Student: The target is the chemotaxis protein methyltransferase CheR from Sandaracinus amylolyticus: MLRTARSPLRVLVVEDNEDIADMLALLLERWGHEVTLRRDGRSGLAAGLAGAFDLALLDLGLPELDGFELARQLRAARGAESPVLIAVSGYAQPEDVEEARRAGFDRHVAKPVSERGIRSLLRMARRKKDRNATISIDAEEFRT

The starting binder is a nanobody, numbered sequentially rather than by an antibody scheme: EVQLVESGGGLVQAGGSLRLSCVASGITYGLNDMAWYRQPPGNERDWVATILDDFPAYADSVKGRFTVSRDNAKNTLYLQMNSLEPEDTATYYCWDLKNKIWGQGTLVTVSS

In silico complex, binder last:
């Protein structure tokens, strides 16, 4: 469907399991999105703080620097321009879901993340991006 | 036996400046991946700034006013805080990201 082609979303994936990471990157790239893939918390944090992203899929079970801390810093660093932050885990206990919410995640999903699930997250990120673009247009219009 | 000790806090008027220090002991590899947090009275700790090797990053609320740096020869992490506002009132902590060690905290009070 090309009649209303949309700009690529910029997606950060921080996942230490190589097979899961490669599958996510393959799907996202096939759908026309730009993927930055990191396999540990430190490199994920460096990428997330240095770049601008629309969606971030953060594995909660990362060794040493975990996904909760990544989300906390990314949310605080970008304010309204924060990516949609998605917590990804192998099992979601109620206390893990609550901690994810307090850390600033927008959604918590269990592994394995289905193709339909990823599309839903992409729609969520697209809606936020479109809302932000509308705000910028209004600000420019006001200035003139 | 790694210990982090913050200093440099105090009372300052709005618009003023302070420089916080965090001195590390028992560390043999330097302060490469470090952060500053703050805990406003009656609130949870909030992230302020992170330095990964030589690359700093800041919370939106402090960008342009605060600068994080370090001197590995002195095992010291710094936070230069300019244009202070009453909302910056908090106990400030340094944190070693890799070893997950908190400092003791230093109180900063910004009066209007």
């Amino acid at each position: 469907m090309l009649r209303t082609a949309r700009s690529p979303l910029r997606v950060l994936v921080v996942e230490d399991n190589e097979d899961i990471a490669d599958m996510l990157a393959l799907l996202l790239e096939r759908w026309g999105h730009e993927v930055t893939l990191r396999r540990d918390g430190r490199s994920g944090l460096a990428a997330g703080l240095a770049g601008a992203f629309d969606l971030a899929l953060l594995d909660l079970g990362l060794p040493e620097l975990d996904g909760f801390e990544l989300a906390r810093q990314l949310r605080a660093a970008r304010g309204a321009e924060s990516p949609v932050l998605i917590a990804v885990s192998g099992y979601a206990q109620p206390e893990d879901v609550e901690e994810a919410r307090r850390a600033g995640f927008d959604r918590h999903v269990a592994k394995p993340v289905s193709e339909r699930g990823i599309r839903s997250l992409l729609r969520m990120a697209r809606r936020k991006k479109d809302r932000n673009a509308t705000i910028s247009i209004d600000a420019e219009e006001f200035r003139t | 036996e790694v210990q982090l000790v913050e200093s440099g806090g105090g009372l300052v008027q709005a618009g003023g400046s302070l420089r916080l220090s965090c001195v590390a002991s028992g560390i043999t590899y330097g302060l490469n991946d470090m952060a500053w947090y703050r805990q406003p009275p009656g609130n949870e700790r909030d992230w302020v700034a992170t330095i990964l090797d030589d690359f700093p990053a800041y919370a939106d609320s402090v960008k342009g006013r605060f600068t994080v740096s370090r001197d590995n020869a002195k095992n010291t992490l710094y936070l230069q805080m300019n244009s202070l506002e009453p909302e910056d009132t908090a106990t400030y902590y340094c944190w070693d990201l890799k070893n997950k060690i908190w400092g003791q905290g230093t109180l900063v009070t910004v009066s209007s």

How does it sit?

Tutor: It lies across two target helices and a nearby loop. Its Asp33 and Asp53 form salt bridges with target Arg42, while Leu52 and Ala57 cover the target's Leu45, Ala46 and Leu49. Framework residues meet the helix running through target Glu69, Gln73 and Ala77, and CDR3 reaches the target loop at Glu64 and Leu65. All structures and binding effects here are model predictions, so experiments might disagree.

Student: Would Y29S+D33N+L97F hurt the binder's grip on the target?

Tutor: Yes, it is predicted to weaken binding greatly. In CDR1, Tyr29 has no stable contact, but Asn33 removes a charge that pairs with target Arg42. In CDR3, Phe97 puts a ring where leucine rests against target Leu65. Either could hurt, though no reliable pose emerges to show which.

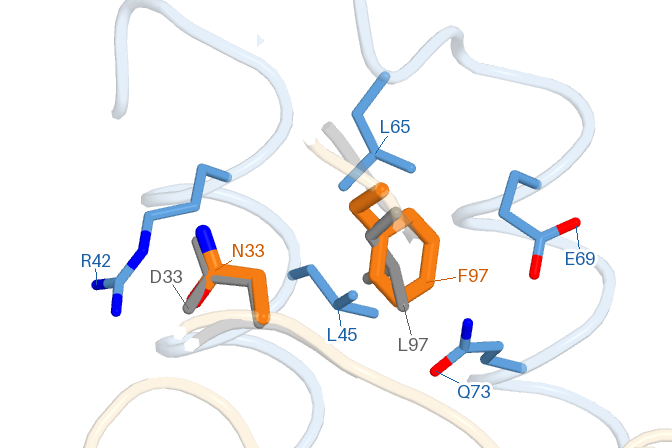
L97F and D33N are overlaid on the earlier pose near target Arg42 and Leu65, with old side chains gray, new ones orange and target residues blue. Each close-up shows one of several predicted models, with close polar atoms joined by dashes; the discussion ignores those that don't recur across predictions.

Student: Is T50S+L97Y+K100W a weaker or stronger partner for the target?

Tutor: Much weaker in the prediction, with no clear placement. Beforehand, binder Thr50 hydrogen-bonds to target Gln73, Leu97 touches target Leu65, and Lys100 bonds to the backbone of target Glu64. Serine gives up a methyl group, and two new aromatics may crowd that loop.

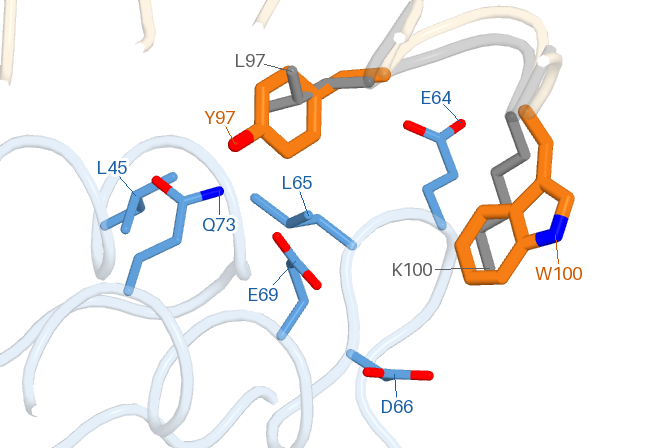
K100W and L97Y are overlaid on the earlier pose near target Glu64, Leu65 and Asp66.

Student: Tell me whether D53R+Y58H affects binding.

Tutor: It seems to: predicted binding improves, and this CDR2 mutant becomes the running best. Arg53 lies against target Arg42, replacing a salt bridge with neighboring positive charges, and His58 loses tyrosine's faint touch on target Ala77. Neither explains the gain, but the pose also shifts. Binder Asp33 now meets target Leu65, and Phe55 meets target Ala46. Binder Tyr37 moves its hydrogen bond from target Glu69 to Gln73, which binder Trp47 releases. The new seating may outweigh the repulsion.

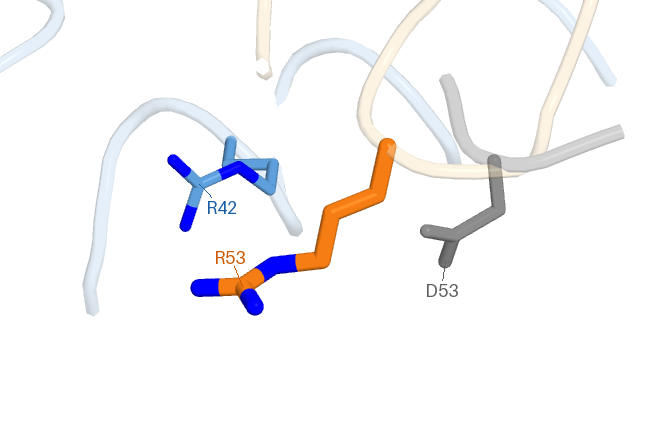
D53R is shown beside target Arg42.

Student: In which direction does N32K+R53D push binding?

Tutor: Sharply downward, by prediction. Binder Asn32 only grazes target Arg42, and restoring Asp53 ought to relieve the repulsion there. Yet the mutant has no dependable pose, and the contacts don't explain why.

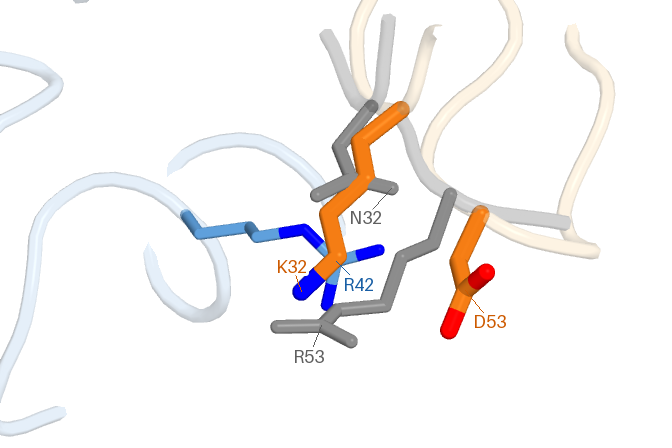
R53D and N32K are shown with target Arg42.

Student: Does D33F+L97W improve complementarity at the interface?

Tutor: No, computed binding is far worse, and the placement is uncertain. Binder Phe33 cannot keep aspartate's salt bridge to target Arg42. Binder Leu97 now sits against target Glu69 and Gln73, where tryptophan may be too bulky.

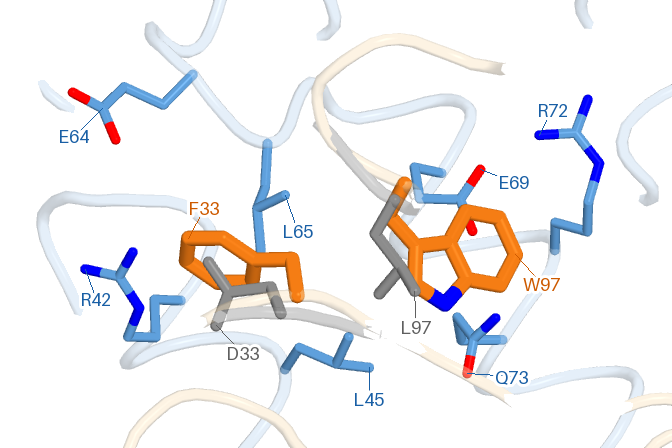
L97W and D33F are overlaid on the earlier pose near target Arg42, Glu69 and Gln73.

Student: Would L52F+L97P+K100R loosen the binder's grip?

Tutor: Yes, modelled binding weakens, and the binder moves to another surface. Its Leu52 covers target Arg42, Leu45 and Ala46, whereas Phe52 meets target Met23, Leu27, Ser114 and Glu115. Binder Pro97 merely brushes target Pro112, and Arg100 has no lasting contact, where lysine lies near target Arg72. The move suggests a spoiled fit at the original site.

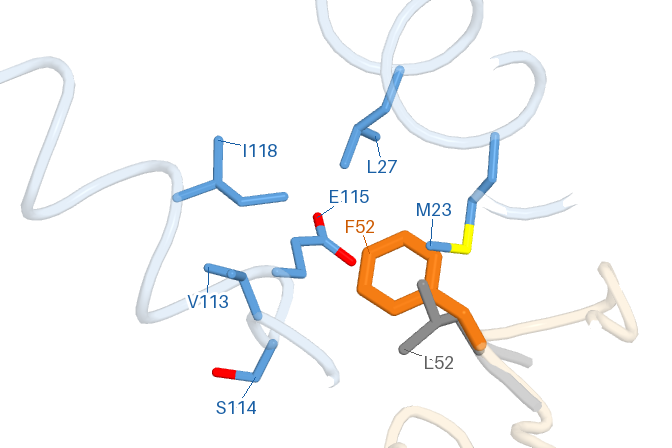
L52F is shown near target Met23, Leu27, Ser114 and Glu115, with the old binder overlaid on the new pose.

Student: Is L52F+L97V a weaker or stronger partner?

Tutor: Far weaker, the prediction suggests, with no settled pose. Both binder positions stay hydrophobic, so shape may be the issue. Phenylalanine could crowd target Leu45 and Ala46, while valine could fall short of target Glu69 and Gln73.

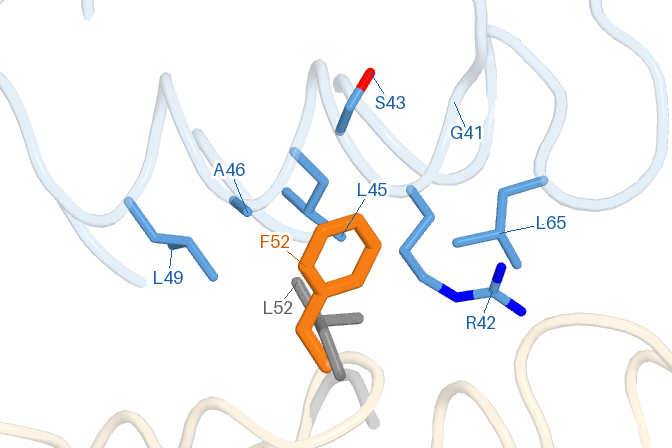
L52F is overlaid on the earlier pose near target Arg42, Leu45 and Ala46.

Student: Tell me whether R53K+L97F affects binding.

Tutor: It seems to: predicted binding drops steeply, leaving no trustworthy pose. Binder Lys53 keeps the positive charge beside target Arg42 but lacks arginine's flat, stackable end. Binder Phe97 again puts a rigid ring in leucine's space. Either might be responsible.

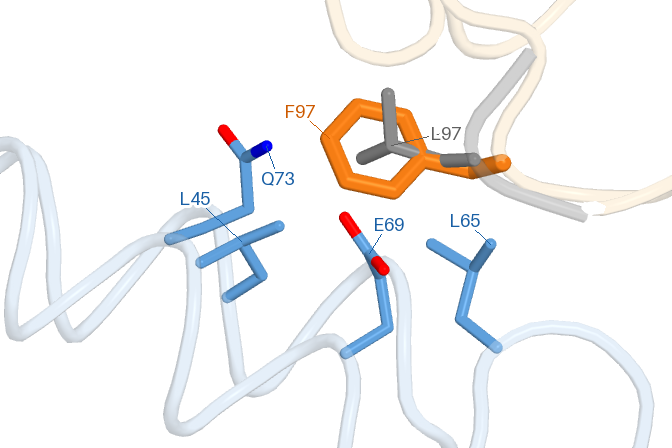
L97F is overlaid on the earlier pose near target Leu65, Glu69 and Gln73.

Student: Which way does T50K+R53T push binding?

Tutor: Far downward in the prediction, with the pose unresolved. Binder Thr50 hydrogen-bonds to target Gln73, and a long, charged lysine may fit poorly there. Binder Thr53 also lacks arginine's reach toward target Arg42.

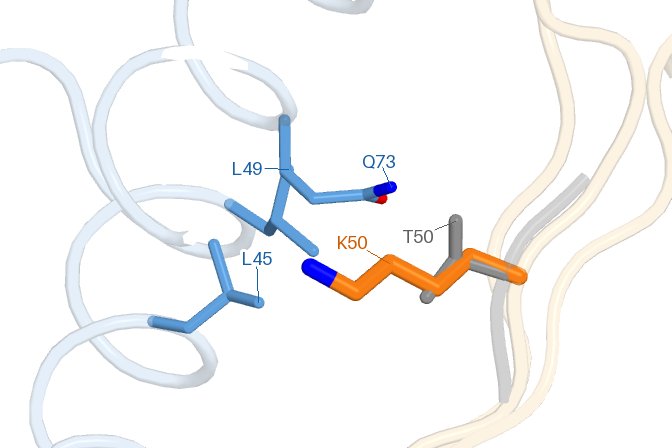
T50K is overlaid on the earlier pose near target Leu45, Leu49 and Gln73.

Student: Does N32I+T50N+F55M improve the fit?

Tutor: No, modelled binding worsens greatly, and no convincing arrangement appears. Binder Asn32 is marginal to the interface. Asparagine at 50 can still hydrogen-bond, but perhaps not with the geometry target Gln73 needs, and Met55 replaces the binder's ring against target Ala46 with a flexible chain.

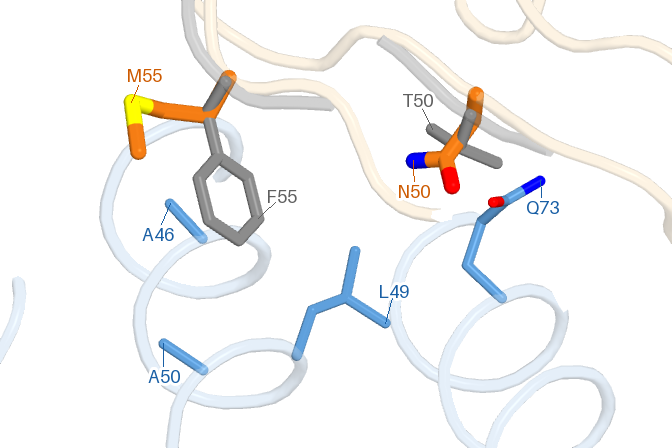
F55M and T50N are overlaid on the earlier pose near target Ala46, Leu49 and Gln73.

Student: Would D33N+R53D hurt the binder's grip?

Tutor: Yes, a large loss is predicted, without a reliable pose. The mutations effectively move a negative charge from binder position 33 to 53. Both sit near target Arg42, but Asp53 apparently cannot stand in for Asp33, which also touches target Leu65.

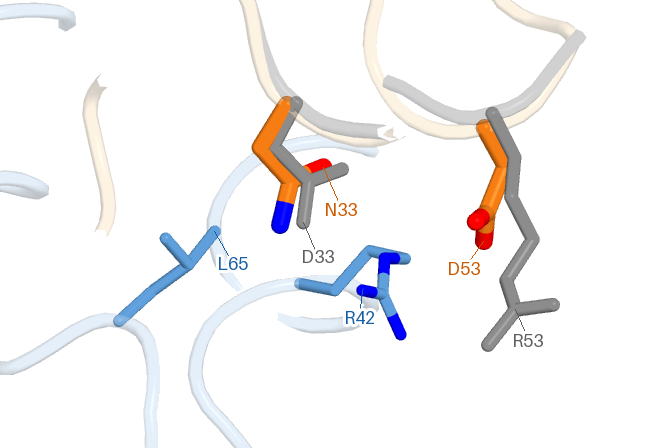
D33N and R53D are overlaid on the earlier pose near target Arg42 and Leu65.

Student: Is D33E+K100Q a weaker or stronger partner?

Tutor: Weaker, it appears, and in a different predicted pose. Binder Glu33 keeps its charge but ends up against the similarly negative target Glu115 instead of Arg42. Binder Gln100 sheds the positive charge near target Arg72 and finds no steady partner. Length may matter at 33 as well as charge.

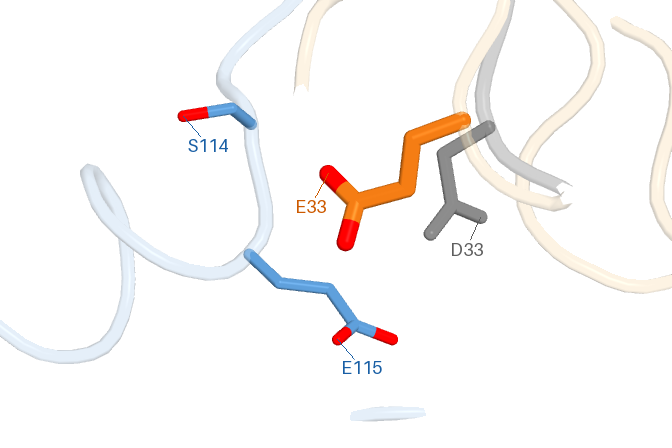
D33E is shown near target Ser114 and Glu115, with the old binder overlaid on the new pose.

Student: Tell me whether W95N+L97V affects binding.

Tutor: It seems to: computed binding falls a long way, and the placement is unclear. Binder Trp95 hydrogen-bonds to target Glu69, and Leu97 rests on target Glu69 and Gln73. Shrinking both may leave CDR3 too little contact with that helix.

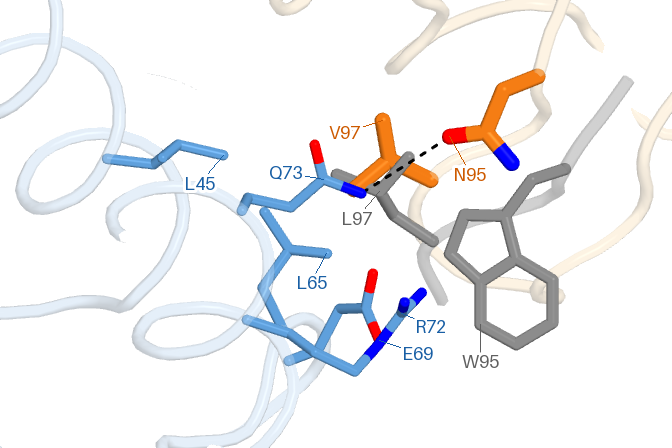
L97V and W95N are shown near target Glu69, Arg72 and Gln73.

Student: In which direction does H58Y+L97F push binding?

Tutor: Strongly downward, by prediction, with no credible pose. Binder His58 has no stable contact and simply reverts to tyrosine. That points toward Phe97 fitting poorly against target Glu69 and Gln73, although an indirect effect from position 58 remains possible.

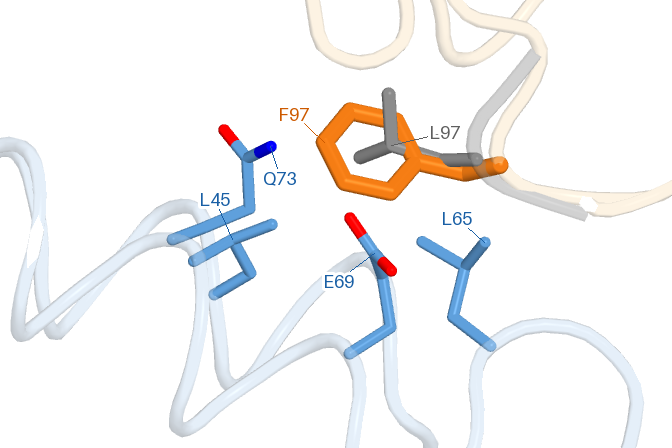
L97F is overlaid on the earlier pose near target Leu45, Leu65, Glu69 and Gln73.

Student: Does W95K+L97T improve complementarity?

Tutor: No, expected binding is much worse, and no firm pose emerges. Binder Lys95 could in principle pair with target Glu69, but two hydrophobic side chains become polar. Losing leucine's packing against the helix may be part of the cost.

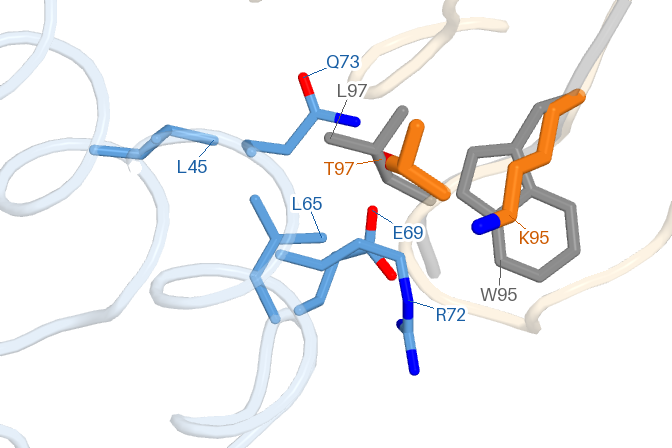
L97T and W95K are overlaid on the earlier pose near target Glu69, Arg72 and Gln73.

Student: Would N32K+P56T hurt the binder's grip?

Tutor: No, it is predicted to improve it, and both mutations join Arg53 and His58 in the running best. Binder Lys32 loses asparagine's slight touch on target Arg42, and position 56 has no steady contact before or after. Elsewhere, binder Leu97 regains target Leu65, and Lys100 forms a salt bridge with target Glu99. The benefit looks indirect, perhaps through loop shape. Since N32K also appears in a much weaker mutant, it is no guarantee of a gain.

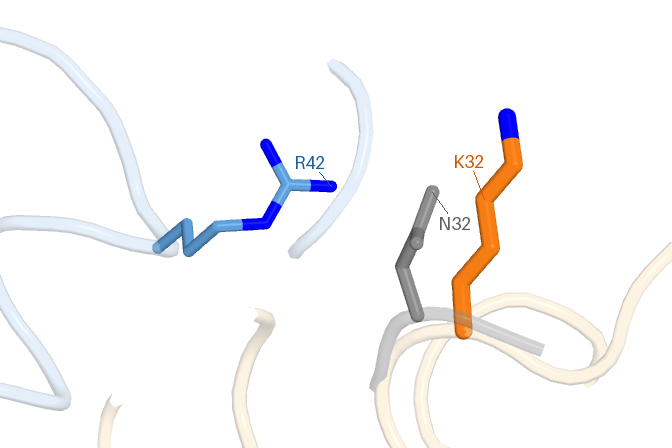
N32K is shown near target Arg42.

Student: Is Y29S+R53D+W95T a weaker or stronger partner?

Tutor: Stronger, the prediction suggests, so all three carry into the running best. Binder position 29 still lacks a stable contact. Asp53 only skims target Arg42, but it removes the like-charge pairing. Binder Thr95 gives up tryptophan's hydrogen bond and packing with target Glu69. The binder also loses Thr50's bond to target Gln73, Leu97's contact with target Leu65 and Lys100's bridge to target Glu99. Charge relief may help, but R53D also occurs in two much weaker mutants, so the contacts leave this gain largely unexplained.

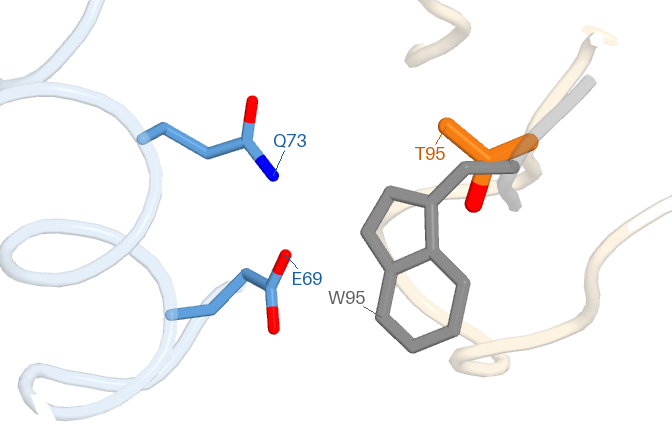
W95T is shown near target Glu69 and Gln73.

Student: Which design is best overall?

Tutor: The one carrying Y29S+N32K+P56T+Y58H+W95T, with position 53 back at aspartate. It is predicted to bind far better than the start, through a confidently modelled interface: EVQLVESGGGLVQAGGSLRLSCVASGITSGLKDMAWYRQPPGNERDWVATILDDFTAHADSVKGRFTVSRDNAKNTLYLQMNSLEPEDTATYYCTDLKNKIWGQGTLVTVSS

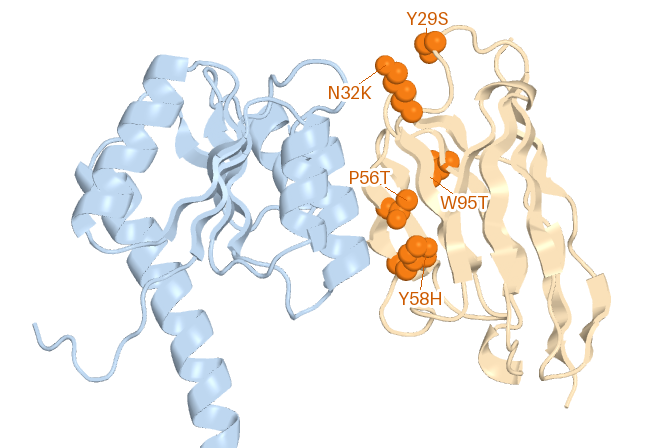
The whole final complex shows the target in pale blue, the binder in pale orange and side chains differing from the start as orange spheres.

Student: What does this target want from a binder?

Tutor: The predictions favor a hydrophobic center flanked by matching charges. Binder Thr50, Leu52, Phe55 and Ala57 cover the target's Leu45, Ala46, Leu49 and Ala50. On the other helix, binder Tyr37 hydrogen-bonds to target Gln73, Leu97 leans on that same residue, and Trp47 covers target Ala76 and Ala77. Salt bridges join binder Asp33 to target Arg42, binder Lys98 to target Glu64, and binder Lys100 to target Asp66, despite the target's nearby Arg72.

They favor keeping a short acid at binder position 33, threonine at 50, and leucines at 52 and 97. Every mutant altering one of these fares worse, so avoid neutralizing or lengthening 33, replacing 50, enlarging 52, or making 97 aromatic or smaller. No mutation is tested alone, so those preferences are inferences. The predicted gains come from combinations around the edge of the interface that leave these central residues in place.